Shaping a nanobody against a HigA family antitoxin

An arginine stands out in the binding site on this target, a HigA family addiction module antitoxin from Actinomycetes. It sits on a helix beside leucine and aromatic side chains, offering both a positive charge and a long hydrocarbon stem.

Target sequence: MSDFAPIHPEEILATEFLAPLGINPYKLAQATHLDQTRIGQIIKGQRAVTATTALRLSRALGTSEMFWVNLQSRYDTEVAKESEHADLDSITPLVCAADEVAPTVKVSTKVARKPNLLRHK

Starting nanobody (VHH): QVQLVESGGGLVQAGGSLRLSCAASGIDFDFFTLAWYRQDPGKQRALVARIGPVGTTNYDDSVKGRFTISRDNAKNTVHLQMNSLKPEDTAVYYCNAQDIIRRGEYWGQGTQVTVSS

Structure prediction before any mutation:
Amino acid sequence: MSDFAPIHPEEILATEFLAPLGINPYKLAQATHLDQTRIGQIIKGQRAVTATTALRLSRALGTSEMFWVNLQSRYDTEVAKESEHADLDSITPLVCAADEVAPTVKVSTKVARKPNLLRHK
Amino acid sequence: QVQLVESGGGLVQAGGSLRLSCAASGIDFDFFTLAWYRQDPGKQRALVARIGPVGTTNYDDSVKGRFTISRDNAKNTVHLQMNSLKPEDTAVYYCNAQDIIRRGEYWGQGTQVTVSS
């Protein structure tokens, strides 16, 4: 795991987009057709970025259409991984590697010579 | 496992051109700031060019107008087009990718660029 805490999407918006491009919140509100209060709340991390807002940010800032949704999803996942790390590590998969089709069979003494129960095809 | 692999370095005469390429595996570049650094013997690595996730670029003053950084997220590559090369551009060039969410950095092993007079 990284030693750094995940950076909030609003900080990424500010540091990687607004500051380098010289875009203030008023200009962003105009370009996205959102009111300044909503933009201010997003920048301060006080309002979630909805799908509609994400699309508007993408158009205004020239990112791919899914950029902001995926950024939020990646951030939420990283936060969840840190807060739930031990419990997540304790989960036993119900499905093995992508090429397994049949349930895993516990190898007994008599079936110890069936080394790969994932040999479909 | 994340790997960055540089290619395109070599020996070139002054005034010539080279195109460096860096291909990544194990990560998607979408959420990365990408950069090229270069290192003279006995010195620290110095930024040459960087390109943000939206394509915003920054260049060291010594290379502006001669070098162009570009990225292709679909191919997971970043490039440095180096034109009008000078002997002062001789260095080991390193590909760098920095995760904008976790700030973790990945480095290539470097590729030598040598510009002869």

All structures and binding effects here come from computation, and only experiments could confirm them. Numbering is sequential along each chain, not by an antibody scheme.

At the start, the binder's F31 in CDR1 lies against target F67, N70 and L71, while its P53 and V54 in CDR2 meet target F67 and F17, respectively. In CDR3, D99 forms a salt bridge with that arginine, target R74, and binder residues 100 to 103 span the target's helices and N-terminal loop. Each candidate carries binder mutations made on the incumbent, the best design so far, and is compared with it.

Candidate 1. What does I101M in CDR3 do?

Result: Affinity is expected to stay about the same. Methionine keeps the backbone hydrogen bond to target I7 and the packing against L71 and R74, while trading target P6 for I12 and Y75. Binder D30 gains contacts and R102 loses some, so gains and losses may cancel. The starting design remains the incumbent.

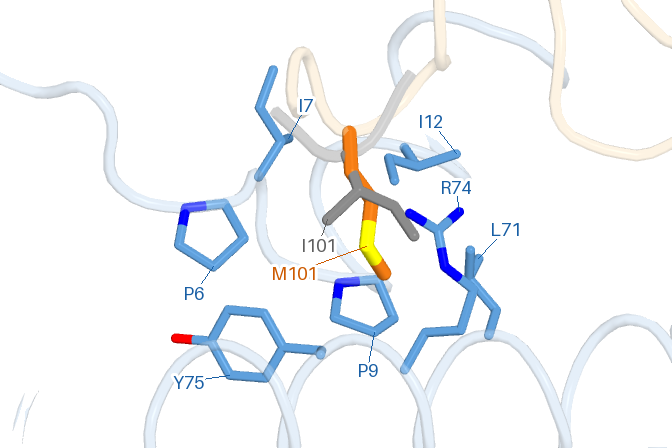
I101M is shown with the old side chain in gray, the new in orange, and target residues including P6, I12 and Y75 in blue. Dashes in these pictures mark polar contacts in a single prediction; the description keeps to bonds found in a majority of the models.

Candidate 2. How do D30E and F32Y in CDR1 fare with T56K in CDR2?

Result: Together they are expected to enhance affinity. D30 only grazes target F67, whereas the longer E30 rests against it and hydrogen bonds to target S64, including its backbone. K56 settles against target P20, which threonine hardly reaches, and neither ring at position 32 makes a lasting contact. Binder R103 also gains a salt bridge to target E16. Extra reach plausibly helps, though no single mutation can be credited. This becomes the incumbent.

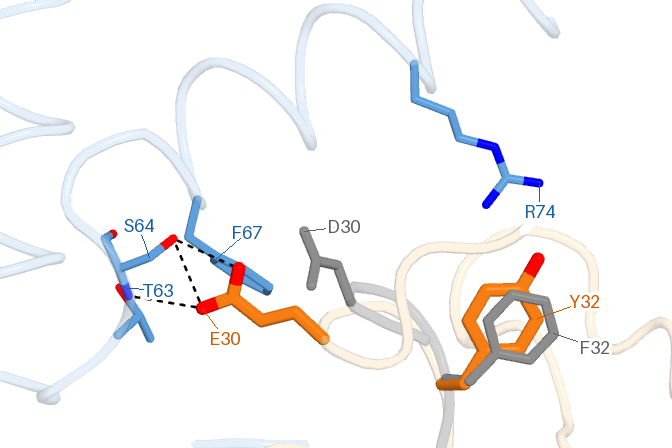
D30E and F32Y appear with target T63, S64, F67 and R74.

Candidate 3. What happens when CDR3 takes I100A, I101L and R103K?

Result: A large loss of affinity is expected. In the incumbent, I100 touches target I12, I101 lies among target P6, L71 and R74, and R103 meets target F4, I7 and E16. The candidate cannot be placed reliably on the target, so there are no new contacts to show which mutation is responsible. It is dropped.

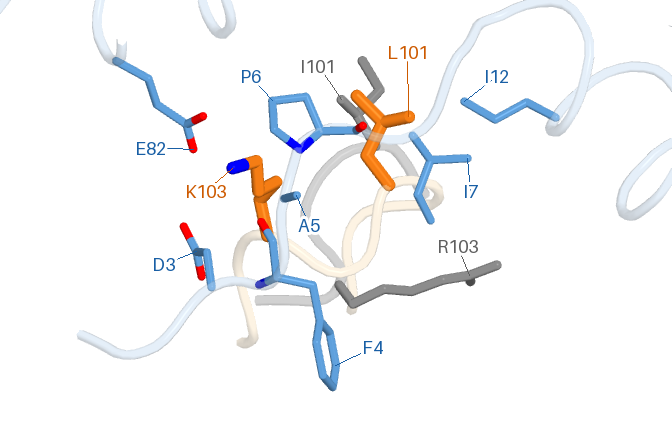
I101L and R103K are laid onto the incumbent's pose, near target F4, P6, I7 and I12.

Candidate 4. What comes of T33S in CDR1 with I101E?

Result: The pair is expected to hurt binding. E101 forms a salt bridge with target R74, but loses target P6 and the backbone hydrogen bond to I7. The binder shifts, bringing its R103 near the like charge of target R74, and S33 lacks threonine's faint touch on target E16. The new ion pair apparently cannot repay these costs, and the incumbent stays.

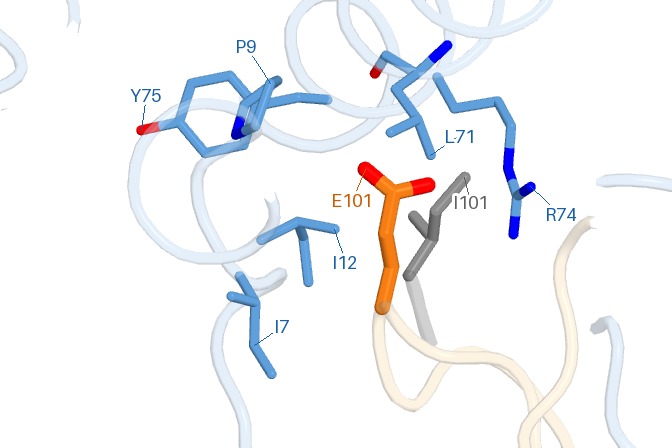
I101E is shown near target I7, I12 and R74, with the old binder laid onto the new pose.

Candidate 5. How does R102Y in CDR3 compare?

Result: It is expected to reduce affinity. R102 forms salt bridges with target E78 and E82 and hydrogen bonds to the backbone of target F4. Tyrosine retains only packing against target P6 and E78, and binder R103 loses target F4. These losses may contribute when nothing offsets them. The mutation is not kept.

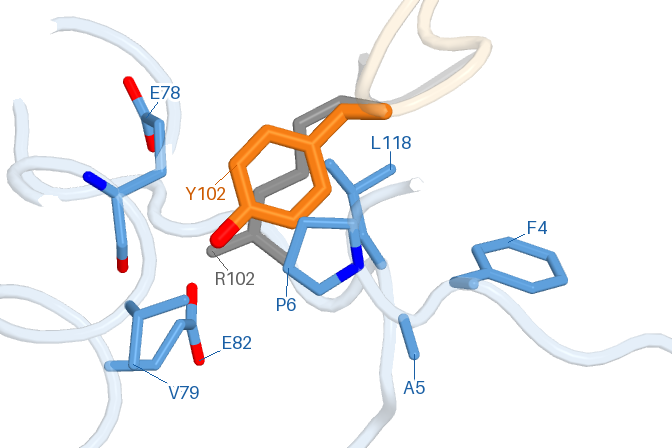
R102Y is shown near target F4, P6, E78 and E82, with the old binder laid onto the new pose.

Candidate 6. What about R102L with its neighbour G104R?

Result: This pair is expected to help binding. Like tyrosine, leucine gives up arginine's polar bonds and rests on target P6 and E78. Position 104 has no persistent contact before or after, so the contacts do not explain the gain. Leucine may fit better, or R104 may restore positive charge near an acidic surface. Both mutations are carried forward.

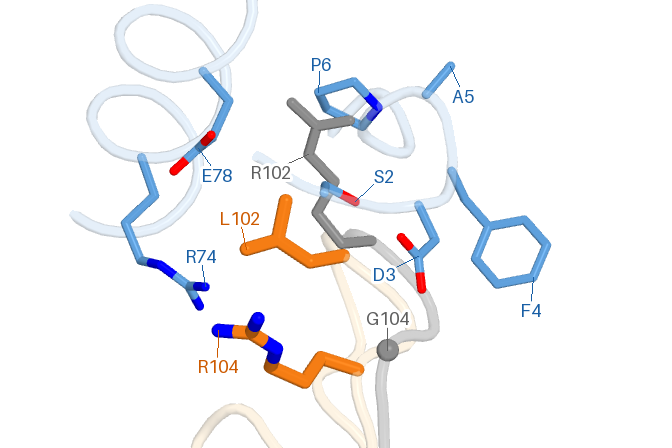
R102L and G104R appear with target D3, F4, P6 and E78.

Candidate 7. What does I101L do alone?

Result: The mutation is expected to enhance affinity. Leucine keeps isoleucine's contacts with target P6, I12, L71 and R74 and its backbone bond to I7, and adds target Y75, although binder F31 loses target N70. Moving the side chain's branch outward seems to fill this hydrophobic pocket better without sacrificing P6, as methionine does. L101 joins the incumbent.

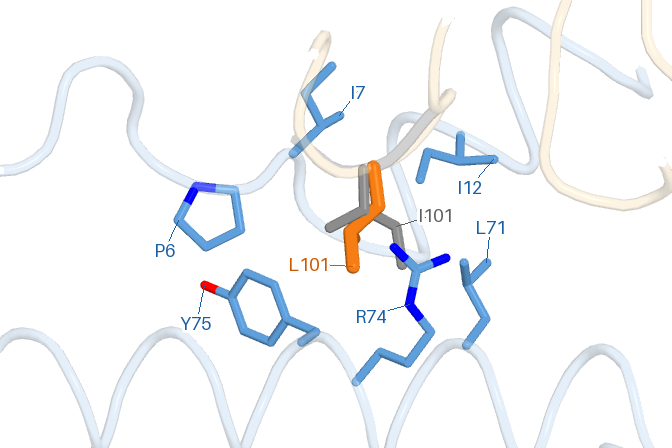
I101L sits among target P6, I7, I12, L71, R74 and Y75.

Candidate 8. What is the effect of I100V in CDR3?

Result: Weaker binding is expected. Valine still touches target I12 and adds target E16, while binder F31 regains target N70. These contacts offer no clear reason for the decline, though a side chain one carbon smaller may bury less hydrophobic surface. I100 stays.

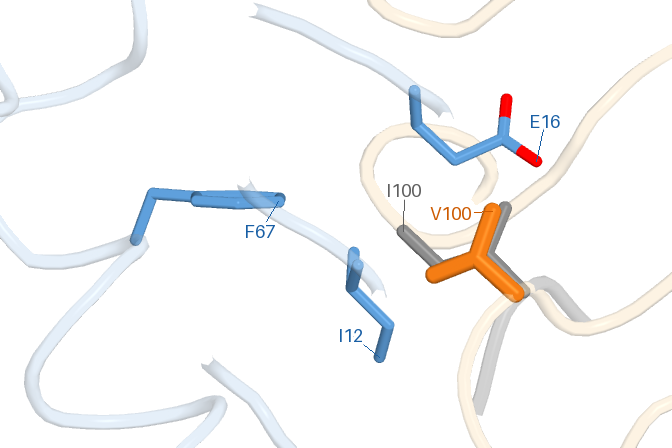
I100V is drawn beside target I12, E16 and F67.

Candidate 9. How does I100V fare alongside N58K in CDR2?

Result: The combination is expected to reduce affinity. Neither asparagine nor lysine at position 58 engages the target steadily, and valine again meets target I12 and E16. Given its effect alone, I100V is the likelier cause. Neither mutation is kept.

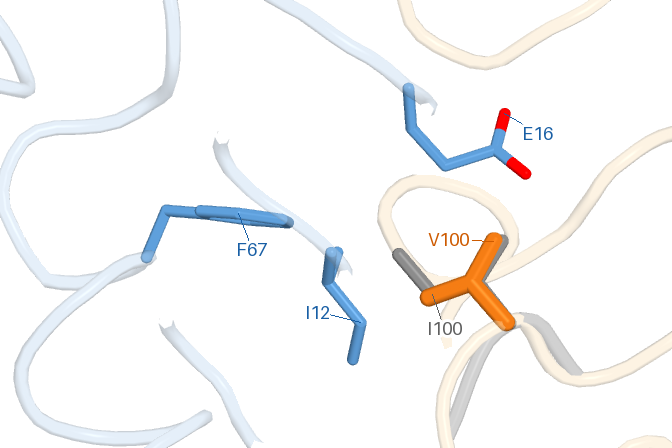
The I100V mutation of this pair appears with target I12, E16 and F67.

Candidate 10. What does T33I in CDR1 change?

Result: Little difference in affinity is expected. Isoleucine turns a glancing touch on target E16 into steady packing. Binder I100 also reaches target L71, and binder R104 pairs with target D3. Added contacts need not improve a prediction, and the incumbent stands.

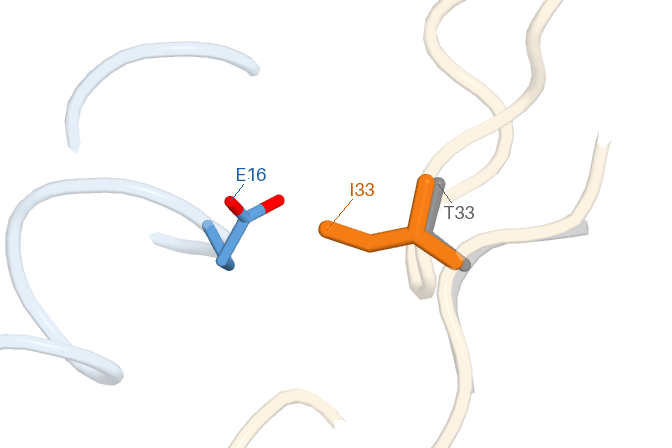
T33I is drawn next to target E16.

Candidate 11. What follows from F31M, P53A and L101I, one in each CDR?

Result: The set is expected to hurt binding. M31 keeps target F67 and L71 and adds N70, but alanine only brushes target E16, where proline rests firmly. I101 gives up target Y75. That reversal of candidate 7 probably contributes, while the other effects cannot be separated. The set is discarded.

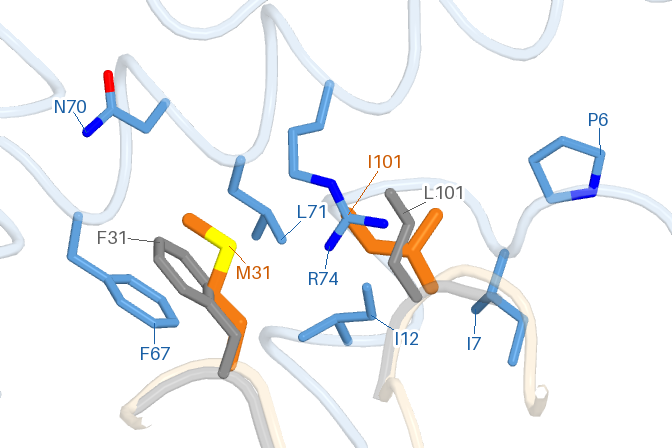
L101I and F31M appear with target P6, I12, F67, N70 and L71.

Candidate 12. How do F31I, P53V and L101Q fare at the same positions?

Result: Predicted affinity is roughly unchanged. I31 holds target F67 but loses L71, and position 53 moves from target E16 to F17. Q101 loses target P6 and Y75, yet adds hydrogen bonds to target R74 and the backbones of I7 and L71. The pocket may tolerate a polar group that finds partners. The incumbent is retained.

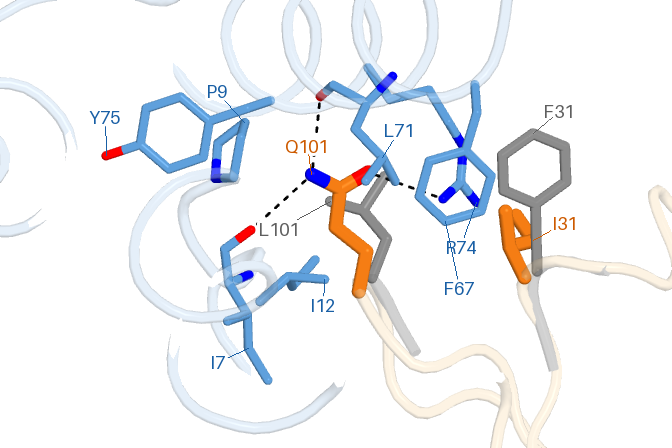
L101Q and F31I are shown near target I7, F67, L71 and R74, with the old binder laid onto the new pose.

Candidate 13. What happens with V54I, I100V and L101F?

Result: These are expected to reduce affinity sharply. In the incumbent, V54 lies against target F17 and L21, while I100 and L101 share target I12. No dependable bound arrangement emerges for the candidate. I100V is already unfavorable alone, and phenylalanine might crowd the pocket, but the cause is unresolved. None is adopted.

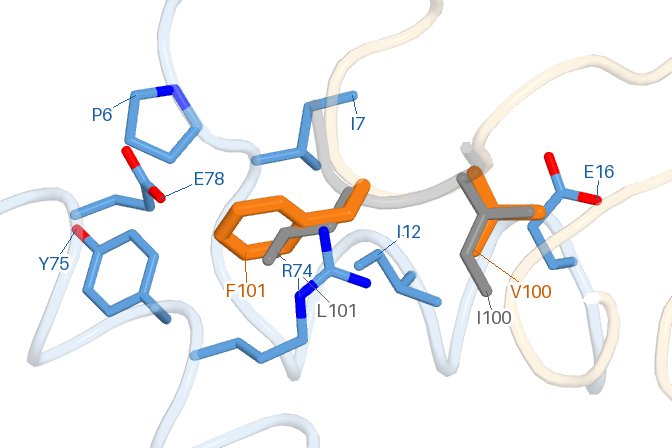
L101F and I100V are drawn with target P6, I12, E16, R74 and Y75.

Candidate 14. What does I100P do?

Result: Proline is expected to hurt binding greatly. It still touches target I12, but the binder shifts and its L101 loses target P6 and L71. Proline restricts the backbone and removes an amide hydrogen, so it may distort the loop that positions its neighbour. The incumbent keeps I100.

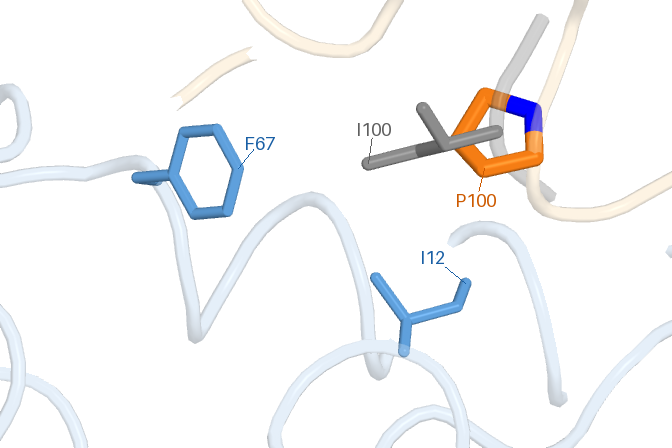
I100P appears beside target I12 and F67.

Candidate 15. How does T33Y combine with L101E?

Result: No appreciable change in affinity is expected. Y33 hydrogen bonds to target E16, which threonine scarcely reaches. E101 loses target P6 but forms a salt bridge with R74 and, unlike in candidate 4, preserves the backbone bond to I7. The polar gains may balance lost packing, including that of binder K56 on target P20. The incumbent stays.

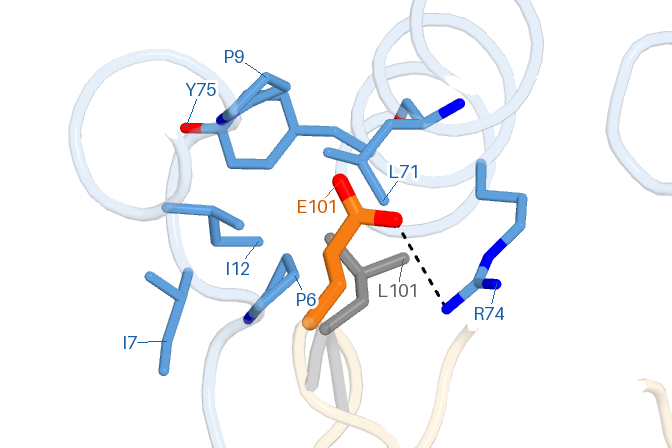
L101E sits among target P6, I7, I12, R74 and Y75.

Candidate 16. What comes of K56Q, I100V and R103Q?

Result: Affinity is expected to fall. Each position keeps its target partners: P20 for 56, I12 for 100, and F4 and I7 for 103. The contacts therefore leave the loss unexplained. I100V could account for it, and removing two positive charges might also matter. The candidate is set aside.

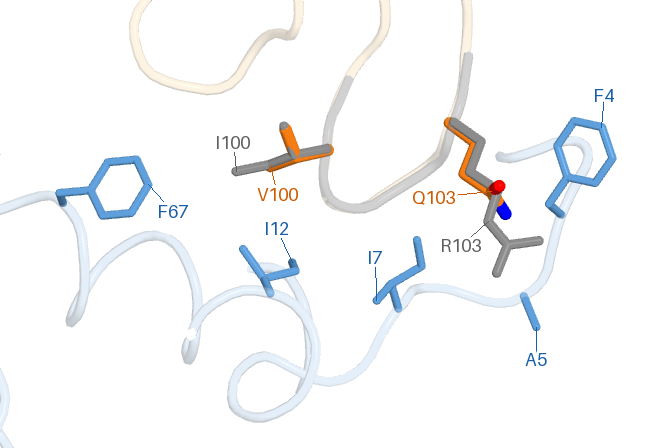
R103Q and I100V appear with target F4, I7, I12 and F67.

Candidate 17. What is the effect of F31L in CDR1?

Result: It is expected to reduce affinity substantially. Phenylalanine spans target F67 and L71, whereas leucine reaches only F67. The broad ring may suit this helical surface, but isoleucine also loses L71 in candidate 12 without a net penalty, so shape or the accompanying mutations probably matter too. F31 stays.

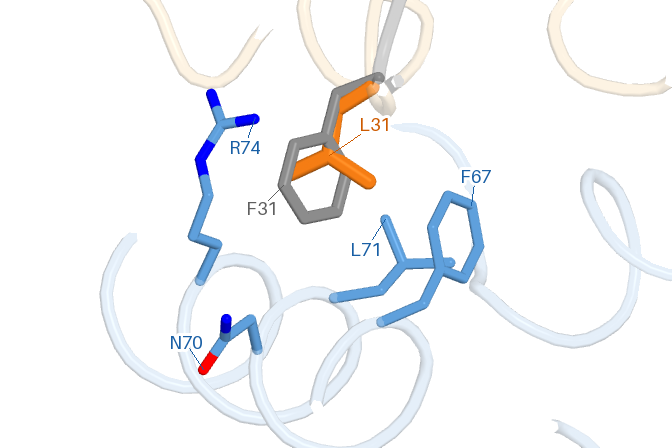
F31L is drawn against target F67, N70, L71 and R74.

Candidate 18. How do L101F and L102F fare together?

Result: Much weaker binding is expected. F101 keeps the backbone bond and adds packing on target I7, but loses target L71. F102 touches target P6 and E78, just as leucine does. The rigid rings may fit poorly, though neither is tested alone. The incumbent holds.

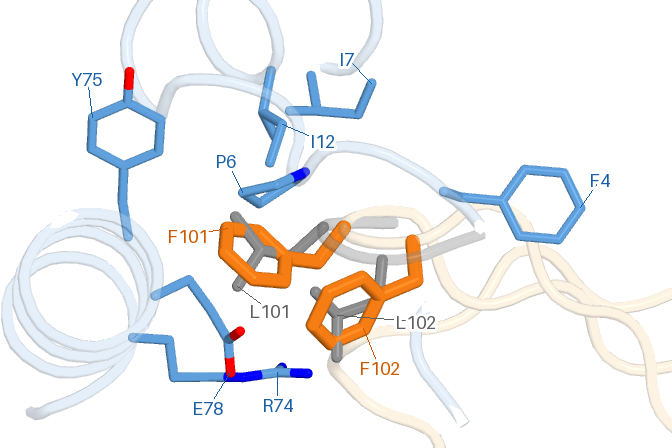
L101F and L102F appear with target P6, I7, R74, Y75 and E78.

The best design overall is candidate 7, which carries D30E, F32Y, T56K, I101L, R102L and G104R. It is expected to bind far better than the start, with moderate confidence in its modelled interface.

Final sequence: QVQLVESGGGLVQAGGSLRLSCAASGIDFEFYTLAWYRQDPGKQRALVARIGPVGKTNYDDSVKGRFTISRDNAKNTVHLQMNSLKPEDTAVYYCNAQDILLRREYWGQGTQVTVSS

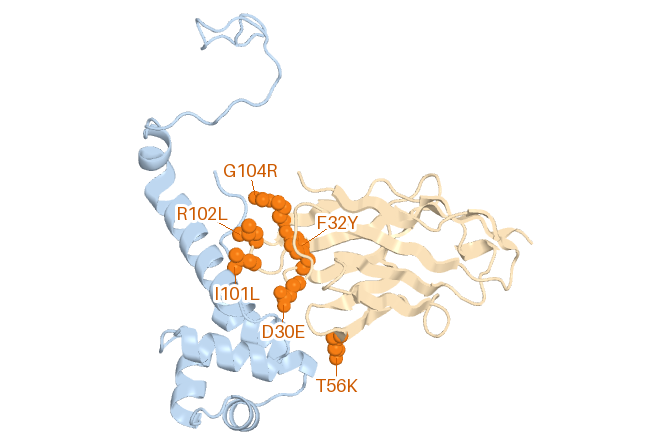
The whole complex shows the target in pale blue and the binder in pale orange, with side chains that differ from the start as orange spheres.

The predictions favor a binder whose CDR3 lays aliphatic side chains beside target R74, with binder D99 pairing with its charge. Position 101 is central: leucine fills the pocket formed by target P6, I12, L71, R74 and Y75 while its backbone bonds to target I7. Glutamine and glutamate break even there in particular combinations that preserve this bond. Isoleucine is preferred at 100, against target I12. Leucine at 102 is favored together with R104, and R103 covers target F4 and I7.

Outside CDR3, the predictions favor phenylalanine at binder position 31, across target F67 and L71. Binder E30 reaching target S64 and binder K56 reaching target P20 are supported as a group with Y32, while binder V54 supplies hydrophobic contact with target F17 and L21. The predictions argue against valine or proline at 100, leucine at 31, tyrosine at 102, and the tested combinations that put phenylalanine at 101.